The target is the small ribosomal subunit protein bS6 from Pseudomonadota: MPLYEHIFLARQDLTSQQVDELTAQFKGVIEAGGGTVSKAEYWGVKTLAYRIKKNRKAHFTLFNIDAPAPAVAEMERQMGLSEDVMRSLTIRVDALEDSPSVMMMKRDRDERRGDRRRDRDGFGEEAETVEDNA

The starting binder is a nanobody: EVQLVESGGGLVQPGGSLRLSCAASGFTSSAAWMSWVRQAPGKGLEWVATIQEVLAGIDYVDSVKGRFTISRDNAKKSLYLQMNSLRAEDTAVYYCARSRNGSIRLAYRGQGTLVTVSS

Folding the sequences together gives this model.
Amino acid sequence: MPLYEHIFLARQDLTSQQVDELTAQFKGVIEAGGGTVSKAEYWGVKTLAYRIKKNRKAHFTLFNIDAPAPAVAEMERQMGLSEDVMRSLTIRVDALEDSPSVMMMKRDRDERRGDRRRDRDGFGEEAETVEDNA
Amino acid sequence: EVQLVESGGGLVQPGGSLRLSCAASGFTSSAAWMSWVRQAPGKGLEWVATIQEVLAGIDYVDSVKGRFTISRDNAKKSLYLQMNSLRAEDTAVYYCARSRNGSIRLAYRGQGTLVTVSS
């Protein structure tokens, strides 16, 4: 079954609860289409290089998706109708990365504390095919 | 066929500035995150800054916020890192990397450019 990475941007003025509701909604669309969202990472509010729909920032959320293409297409269709989703991007991939993304490690680098816990995840340890480009 | 070539490193005094460049050749995917990562002597790779080509998202590791600026020029297929107010702890080999979703992938990383910040 095809594998996808998907990122969607929600407008800046949403609360974290509203973002959670969007996440649950779109995860539900994938599941109803016979797919699975194996990772849903909220990356927080990030700055945009230029304004999108008058927003300079957006809530970023990543999904790892294992689903039939029609399920992903339906999720994208519903995202296009949402007033809360500003932009999204779907990439078909050969393998999903289950470890936390480097974006989850953006916080203050306290290497004394990080070294004690698990701070290397998502850095330099991963292999990827060179043919994954769309 | 895809190549990433970093340049612009050198020796600079604390408080100084450098501008790193990354030239990309081969084919280009607009779906990628383009990143700067660095490796200080005796340390592992540290993600520094990233920009998403389609979503326009920009992010930095906290230690460089306000001092470093990532940018790109789509016409020249180039990525830049403007580094101001450099500190000794910024000393590292800097790599340009192409990744999915902020992950650093070894398949597309250049040879690196050395930045040394020393008195």

The site lies on the target's β-sheet and adjoining loops, where hydrophobic Ile7, Trp43, Phe60 and Leu89 are joined by charged Glu5, Lys46, Arg87 and Glu97, and by helical Val102 and Met103. Numbering is sequential along each chain and follows no antibody scheme. All structures, and all effects of mutations on binding, are computed rather than measured. Each trial mutates the working design, meaning the best binder so far. Initially this is the starting nanobody, which cannot be placed reliably on the target.

Trial 1 changes leucine 55 to phenylalanine in CDR2, with no established contacts to compare. The variant ranks worse. It also lacks a reliable placement, so the cause is unclear.

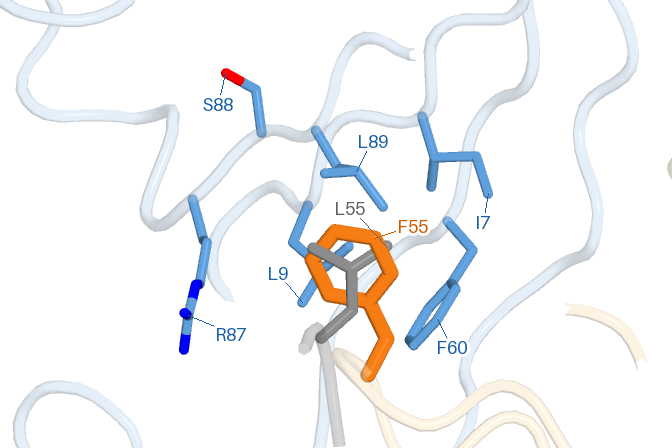
Leucine 55 to phenylalanine near target Ile7, Leu9 and Leu89, with the old side chain gray, the new one orange and target residues blue. In every panel, a dashed line is a polar contact in that particular model; the discussion ignores those that don't recur across predictions.

Trial 2, on the same unplaced design, changes phenylalanine 27 and tryptophan 33 to leucine in CDR1, and isoleucine 58 to asparagine in CDR2. Computed binding goes down. No defined interface emerges to explain why.

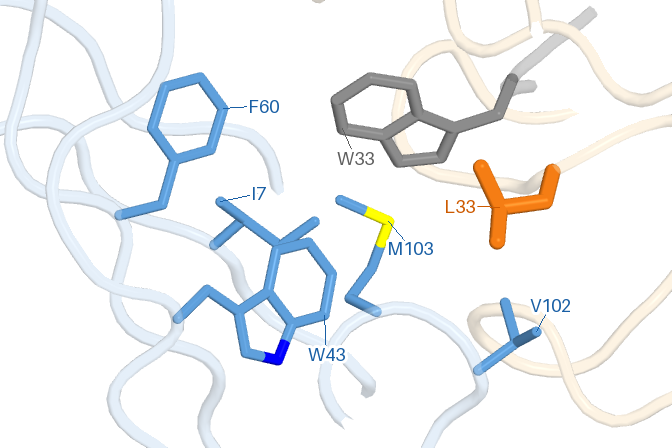
Tryptophan 33 to leucine, with target Ile7, Trp43 and Phe60.

Trial 3 changes alanine 56 to glycine, at a CDR2 position with no assigned partner. This is predicted to strengthen binding greatly, and the variant becomes the working design. The nanobody now has a defined position, with a hydrogen bond between the backbones of its Gly56 and target Ala49. Glycine probably allows a close approach or backbone conformation that alanine's methyl group disfavors.

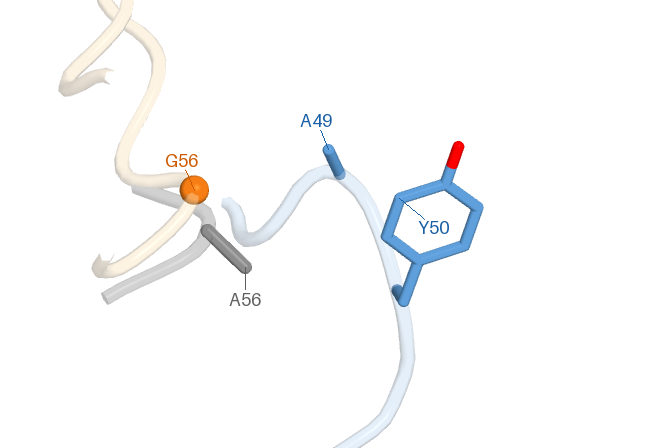
Alanine 56 to glycine, with target Ala49 and Tyr50.

Trial 4 changes glycine 57 to leucine in CDR2 and asparagine 101 to threonine in CDR3. The glycine grazes target Thr47, Leu48 and Phe60, while the asparagine rests on target Ile7 and bonds through its backbone to target Glu5. The pair is expected to hurt. Leu57 reaches target Phe60 and Met103, and Thr101 adds a hydrogen bond to Glu5. However, the binder moves, and its Trp33 trades target Lys46 and Phe60 for Ile7, a rearrangement that may offset the gains.

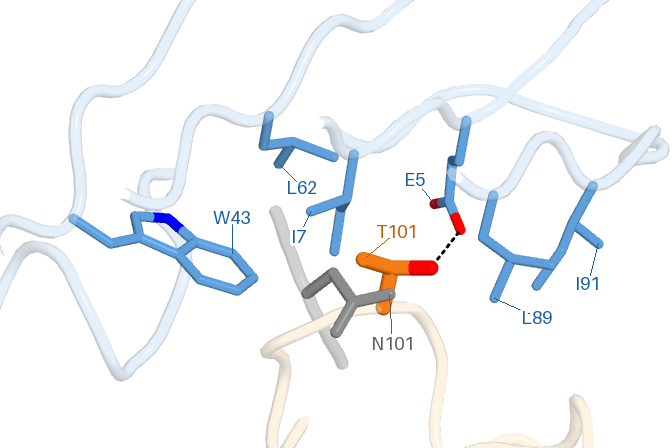
Asparagine 101 to threonine, with target Glu5, Ile7 and Trp43.

Trial 5 changes alanine 31 to arginine in CDR1 and valine 54 to serine in CDR2. Both original residues lie against target Leu89; the alanine also meets target Ile91, and the valine backbone bonds to target Arg87. Computed binding drops sharply. The complex is no longer well defined, and neither mutation can be singled out.

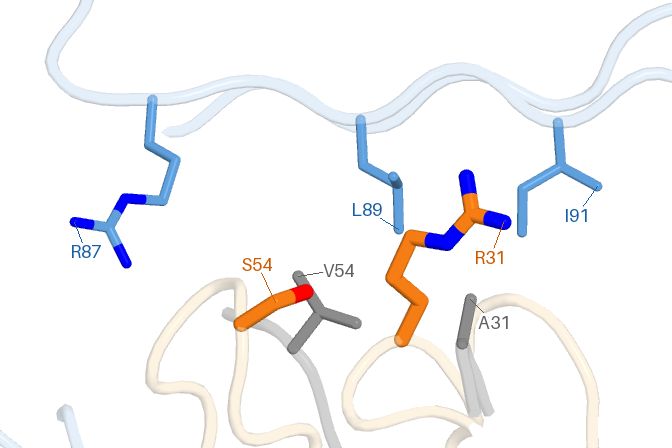
Valine 54 to serine and alanine 31 to arginine, with target Arg87, Leu89 and Ile91.

Trial 6 changes only asparagine 101 to threonine, beside target Glu5 and Ile7. It ranks far worse. The binder shifts, leaving Thr101 just brushing target Glu97 and Val102, and binder Gly102 and Ser103 lose their backbone bonds to target Glu5 and Val102, respectively. In this background, the branched side chain seems to unseat CDR3.

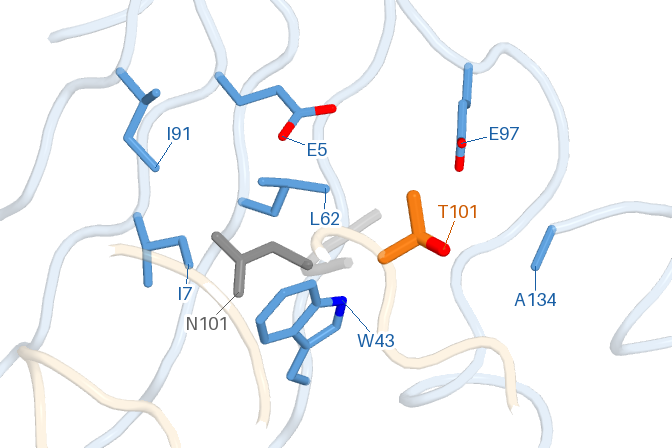
Asparagine 101 to threonine, with target Glu5, Ile7 and Glu97.

Trial 7 combines valine 54 to serine, glycine 57 to leucine and asparagine 101 to threonine, replacing residues next to target Leu89, Phe60 and Ile7, respectively. Computed binding goes up, and all three are carried forward. In an adjusted orientation, the backbones of binder Glu53, Ser54 and Gly56 bond to target Tyr50. Leu57 lies against target Lys46 and Phe60, and Thr101 against target Glu5 and Val93. Only the serine distinguishes this variant from trial 4, so it helps in this combination, perhaps by letting CDR2 settle against Tyr50.

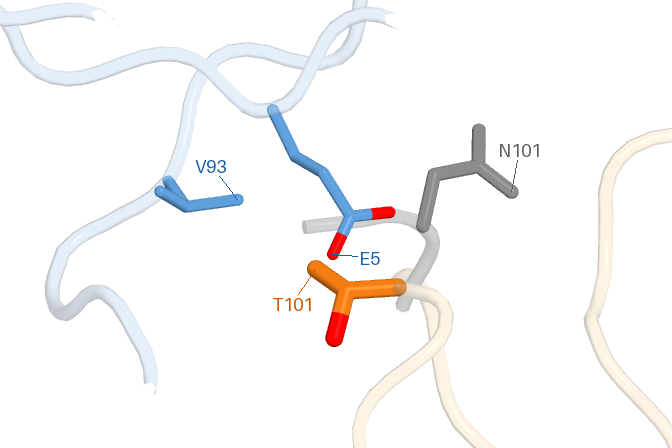
Asparagine 101 to threonine near target Glu5 and Val93, with the old binder overlaid on the new pose.

Trial 8 changes glycine 56 to asparagine, leucine 57 to histidine and isoleucine 58 to valine. This CDR2 stretch engages target Lys46, Ala49, Tyr50 and Phe60. The set is predicted to weaken binding severely. No dependable complex remains. Losing the glycine is a plausible cause, given trial 3, but is not isolated.

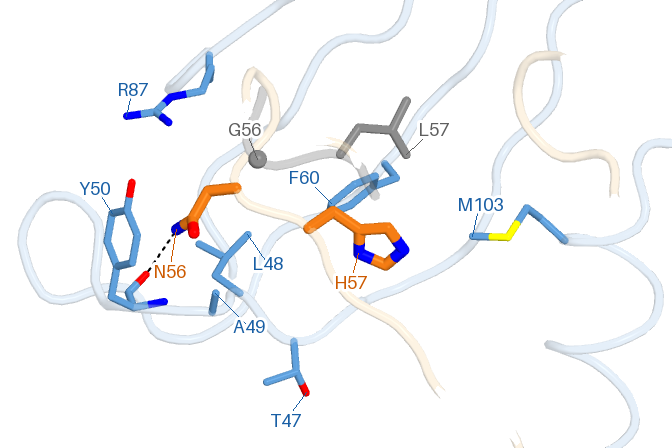
Glycine 56 to asparagine and leucine 57 to histidine, with target Ala49, Tyr50 and Phe60.

Trial 9 changes glutamate 53 to glutamine in CDR2, with arginine 100 to aspartate and arginine 105 to glycine in CDR3. The Glu53 backbone bonds to target Tyr50, Arg100 bonds to the backbone of target Arg92, and Arg105 forms a salt bridge with target Glu97. The result ranks much worse. Gln53 keeps its bond, but both arginine interactions vanish. A more negative CDR3 probably suits this acidic patch poorly.

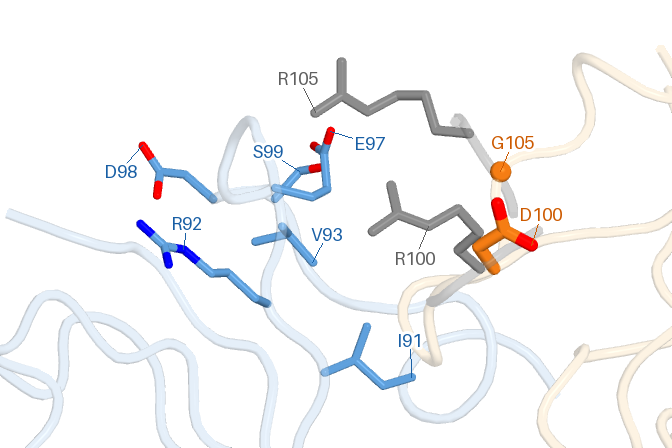
Arginine 105 to glycine and arginine 100 to aspartate, with target Arg92 and Glu97.

Trial 10 changes leucine 57 to methionine and threonine 101 to asparagine. The leucine touches target Lys46 and Phe60, the threonine target Glu5 and Val93. Computed binding falls steeply. Met57 exchanges Lys46 for target Met103, Asn101 retains only Glu5, and binder Arg100 loses its bond to target Arg92. Displacement of the binder may matter more than either local change.

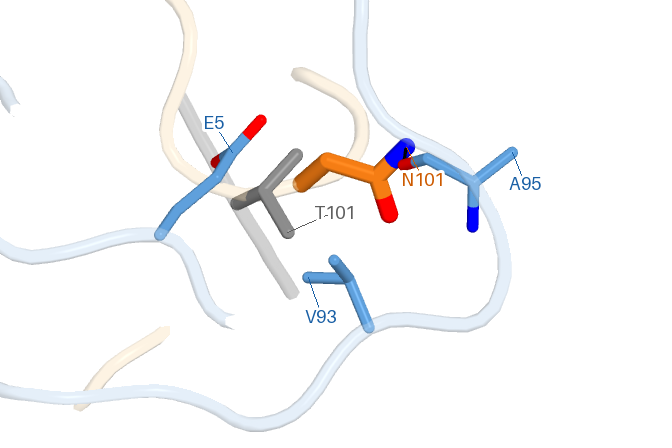
Threonine 101 to asparagine, with target Glu5, Val93 and Ala95.

Trial 11 changes glutamate 53 to glutamine, serine 54 to leucine and isoleucine 104 to leucine. The first two bond through their backbones to target Tyr50, and Ile104 in CDR3 touches target Val102. Together they are expected to hurt considerably. Leu54 gains target Leu89, but Leu104 has no stable partner and binder Gly56 lets go of Tyr50. The added hydrophobic contact apparently cannot make up for these losses.

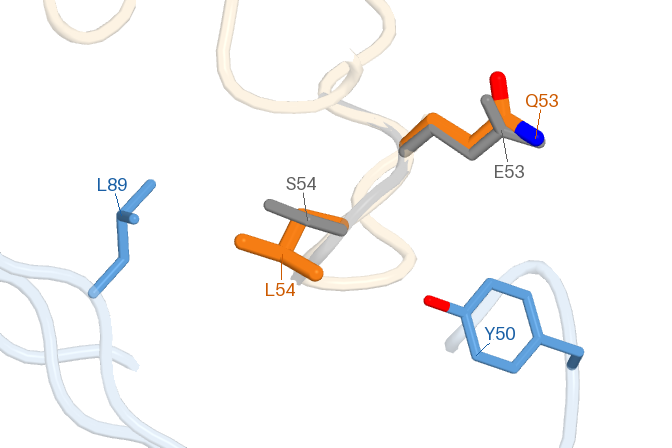
Serine 54 to leucine and glutamate 53 to glutamine, with target Tyr50 and Leu89.

Trial 12 changes alanine 31 to arginine, where the alanine now only skims target Leu89. The variant ranks far worse. Arg31 lies against Leu89, but CDR3 rearranges: binder Arg100 leaves target Arg92 for a salt bridge with target Glu5, and binder Gly102 loses its backbone bond to Glu5. That disturbance likely outweighs the local gain.

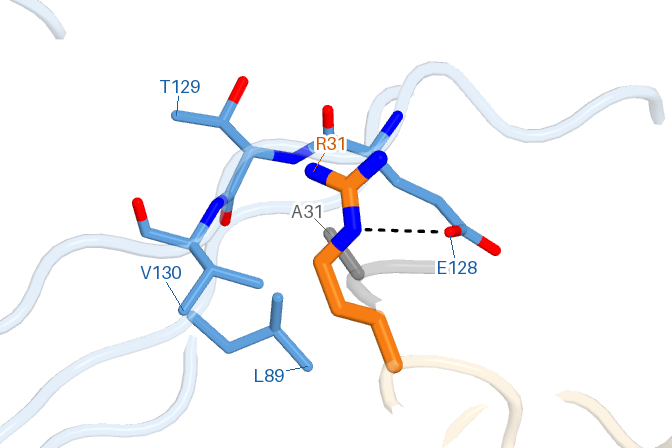
Alanine 31 to arginine, with target Leu89, Glu128 and Val130.

Trial 13 changes threonine 50 to aspartate and leucine 57 to methionine in CDR2. The threonine contacts target Met103, the leucine target Lys46 and Phe60. Binding is predicted to weaken greatly. The binder cannot be positioned with confidence, possibly because a charge beside Met103 is costly, although Met57 may contribute.

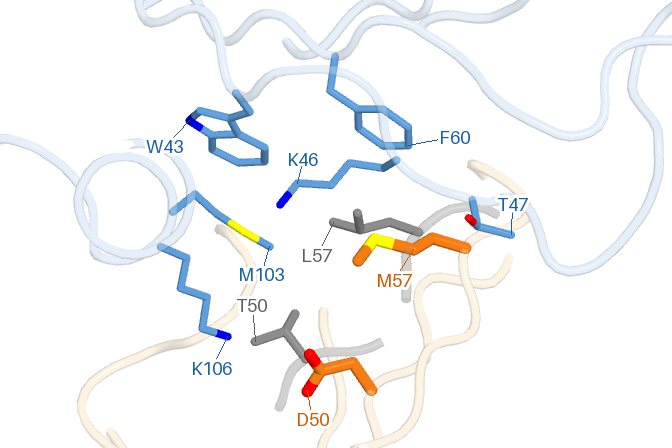
Leucine 57 to methionine and threonine 50 to aspartate, with target Lys46, Phe60 and Met103.

Trial 14 changes arginine 100 to tyrosine, at the residue bonded to the backbone of target Arg92. Computed binding goes down markedly. Tyr100 sits against target Glu5 and Val93, while binder Thr50 and Leu57 part from target Met103 and Lys46, respectively. Aromatic packing seems a poor substitute for the arginine's hydrogen bond.

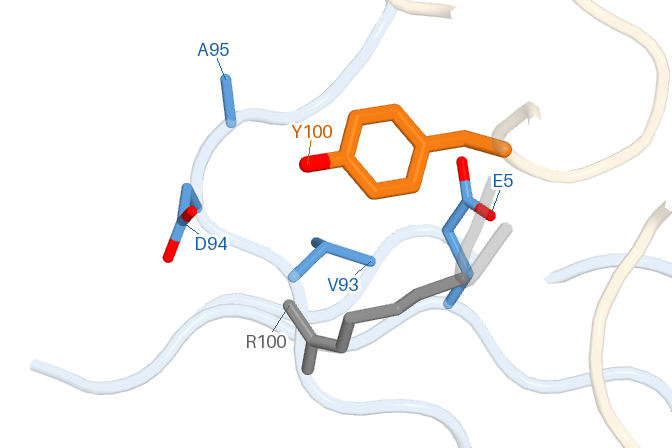
Arginine 100 to tyrosine near target Glu5 and Val93, with the old binder overlaid on the new pose.

Trial 15 changes glutamine 52 to proline in CDR2, with arginine 100 to tryptophan and leucine 106 to tyrosine in CDR3. Arg100 holds target Arg92, whereas Gln52 only brushes target Leu89, and Leu106 target Ala95 and Glu97. This ranks much worse. No reliable complex forms; losing the arginine may contribute, as may a proline constraining CDR2.

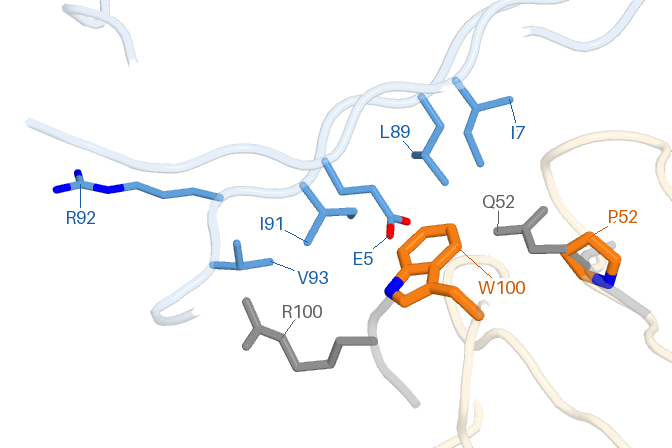
Arginine 100 to tryptophan and glutamine 52 to proline near target Leu89 and Arg92, with the variant overlaid on the earlier pose.

Trial 16 changes glutamine 52 to methionine and serine 54 to aspartate. The glutamine grazes target Leu89, and the serine backbone bonds to target Tyr50 and Arg87. The pair is expected to hurt substantially. Met52 gains nothing, and Asp54 keeps only the Arg87 bond. Binder Ser103 also loses its bond to target Glu97, suggesting that the disruption spreads to CDR3.

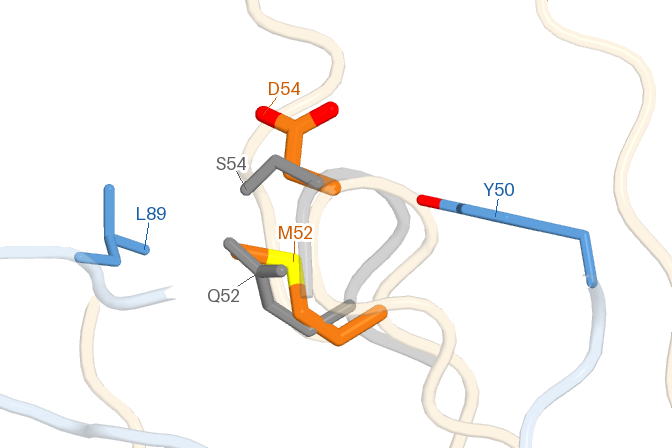
Serine 54 to aspartate and glutamine 52 to methionine, with target Tyr50 and Leu89.

Trial 17 changes alanine 31 to arginine and glycine 102 to alanine. Ala31 lightly touches target Leu89, and the Gly102 backbone bonds to target Glu5. The variant ranks better, and both mutations are kept. Arg31 rests on Leu89, while Ala102 preserves the Glu5 bond and reaches target Trp43. Comparison with trial 12 shows that Ala102 helps when Arg31 is present, perhaps because its methyl group steadies CDR3.

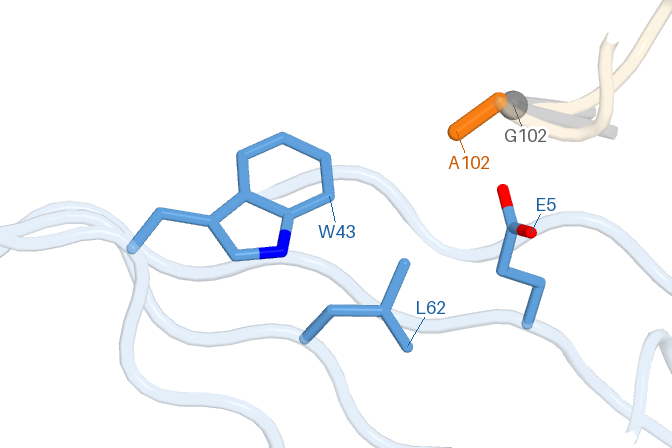
Glycine 102 to alanine, with target Glu5, Trp43 and Leu62.

This design, carrying Arg31, Ser54, Gly56, Leu57, Thr101 and Ala102, is the best overall. It ranks far better than the start and has a confidently predicted interface. Its sequence is: EVQLVESGGGLVQPGGSLRLSCAASGFTSSRAWMSWVRQAPGKGLEWVATIQESLGLIDYVDSVKGRFTISRDNAKKSLYLQMNSLRAEDTAVYYCARSRTASIRLAYRGQGTLVTVSS

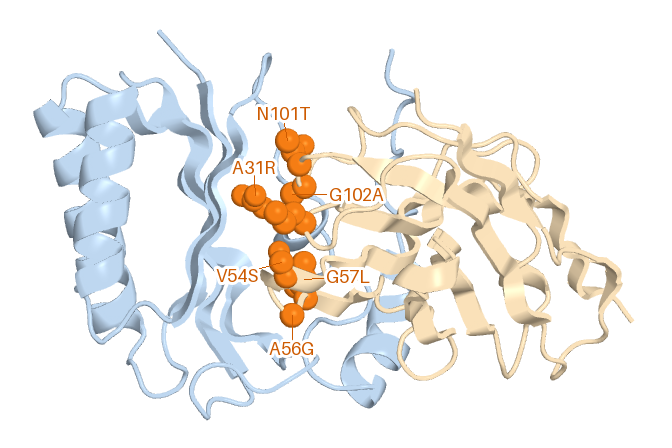
The final complex, with the target pale blue, the binder pale orange and side chains that differ from the start as orange spheres.

The predictions favor a CDR2 whose backbone bonds to target Ala49, Tyr50 and Arg87, with glycine at binder position 56 and a small, neutral serine at 54. Hydrophobic side chains flank these bonds: binder Leu55 covers target Ile7, Leu9 and Leu89, and binder Leu57 meets target Phe60 and Met103. Binder Trp33 and framework Trp47 extend the packing, and binder Asp59 pairs with target Lys46 and Lys106, although none of these three is tested alone.

In CDR3, the predictions favor arginines at 100 and 105, facing the target's Arg92 backbone and Glu97, and an alanine at 102 that bonds through its backbone to target Glu5. Binder Arg31 and Thr101 are disfavored as single mutations and are retained only in combinations. Best avoided are an aromatic residue at 100 and, on evidence from combined mutations, loss of CDR3's positive charge, aspartate at 50 or 54, added bulk at 54 or 56, and methionine at 57.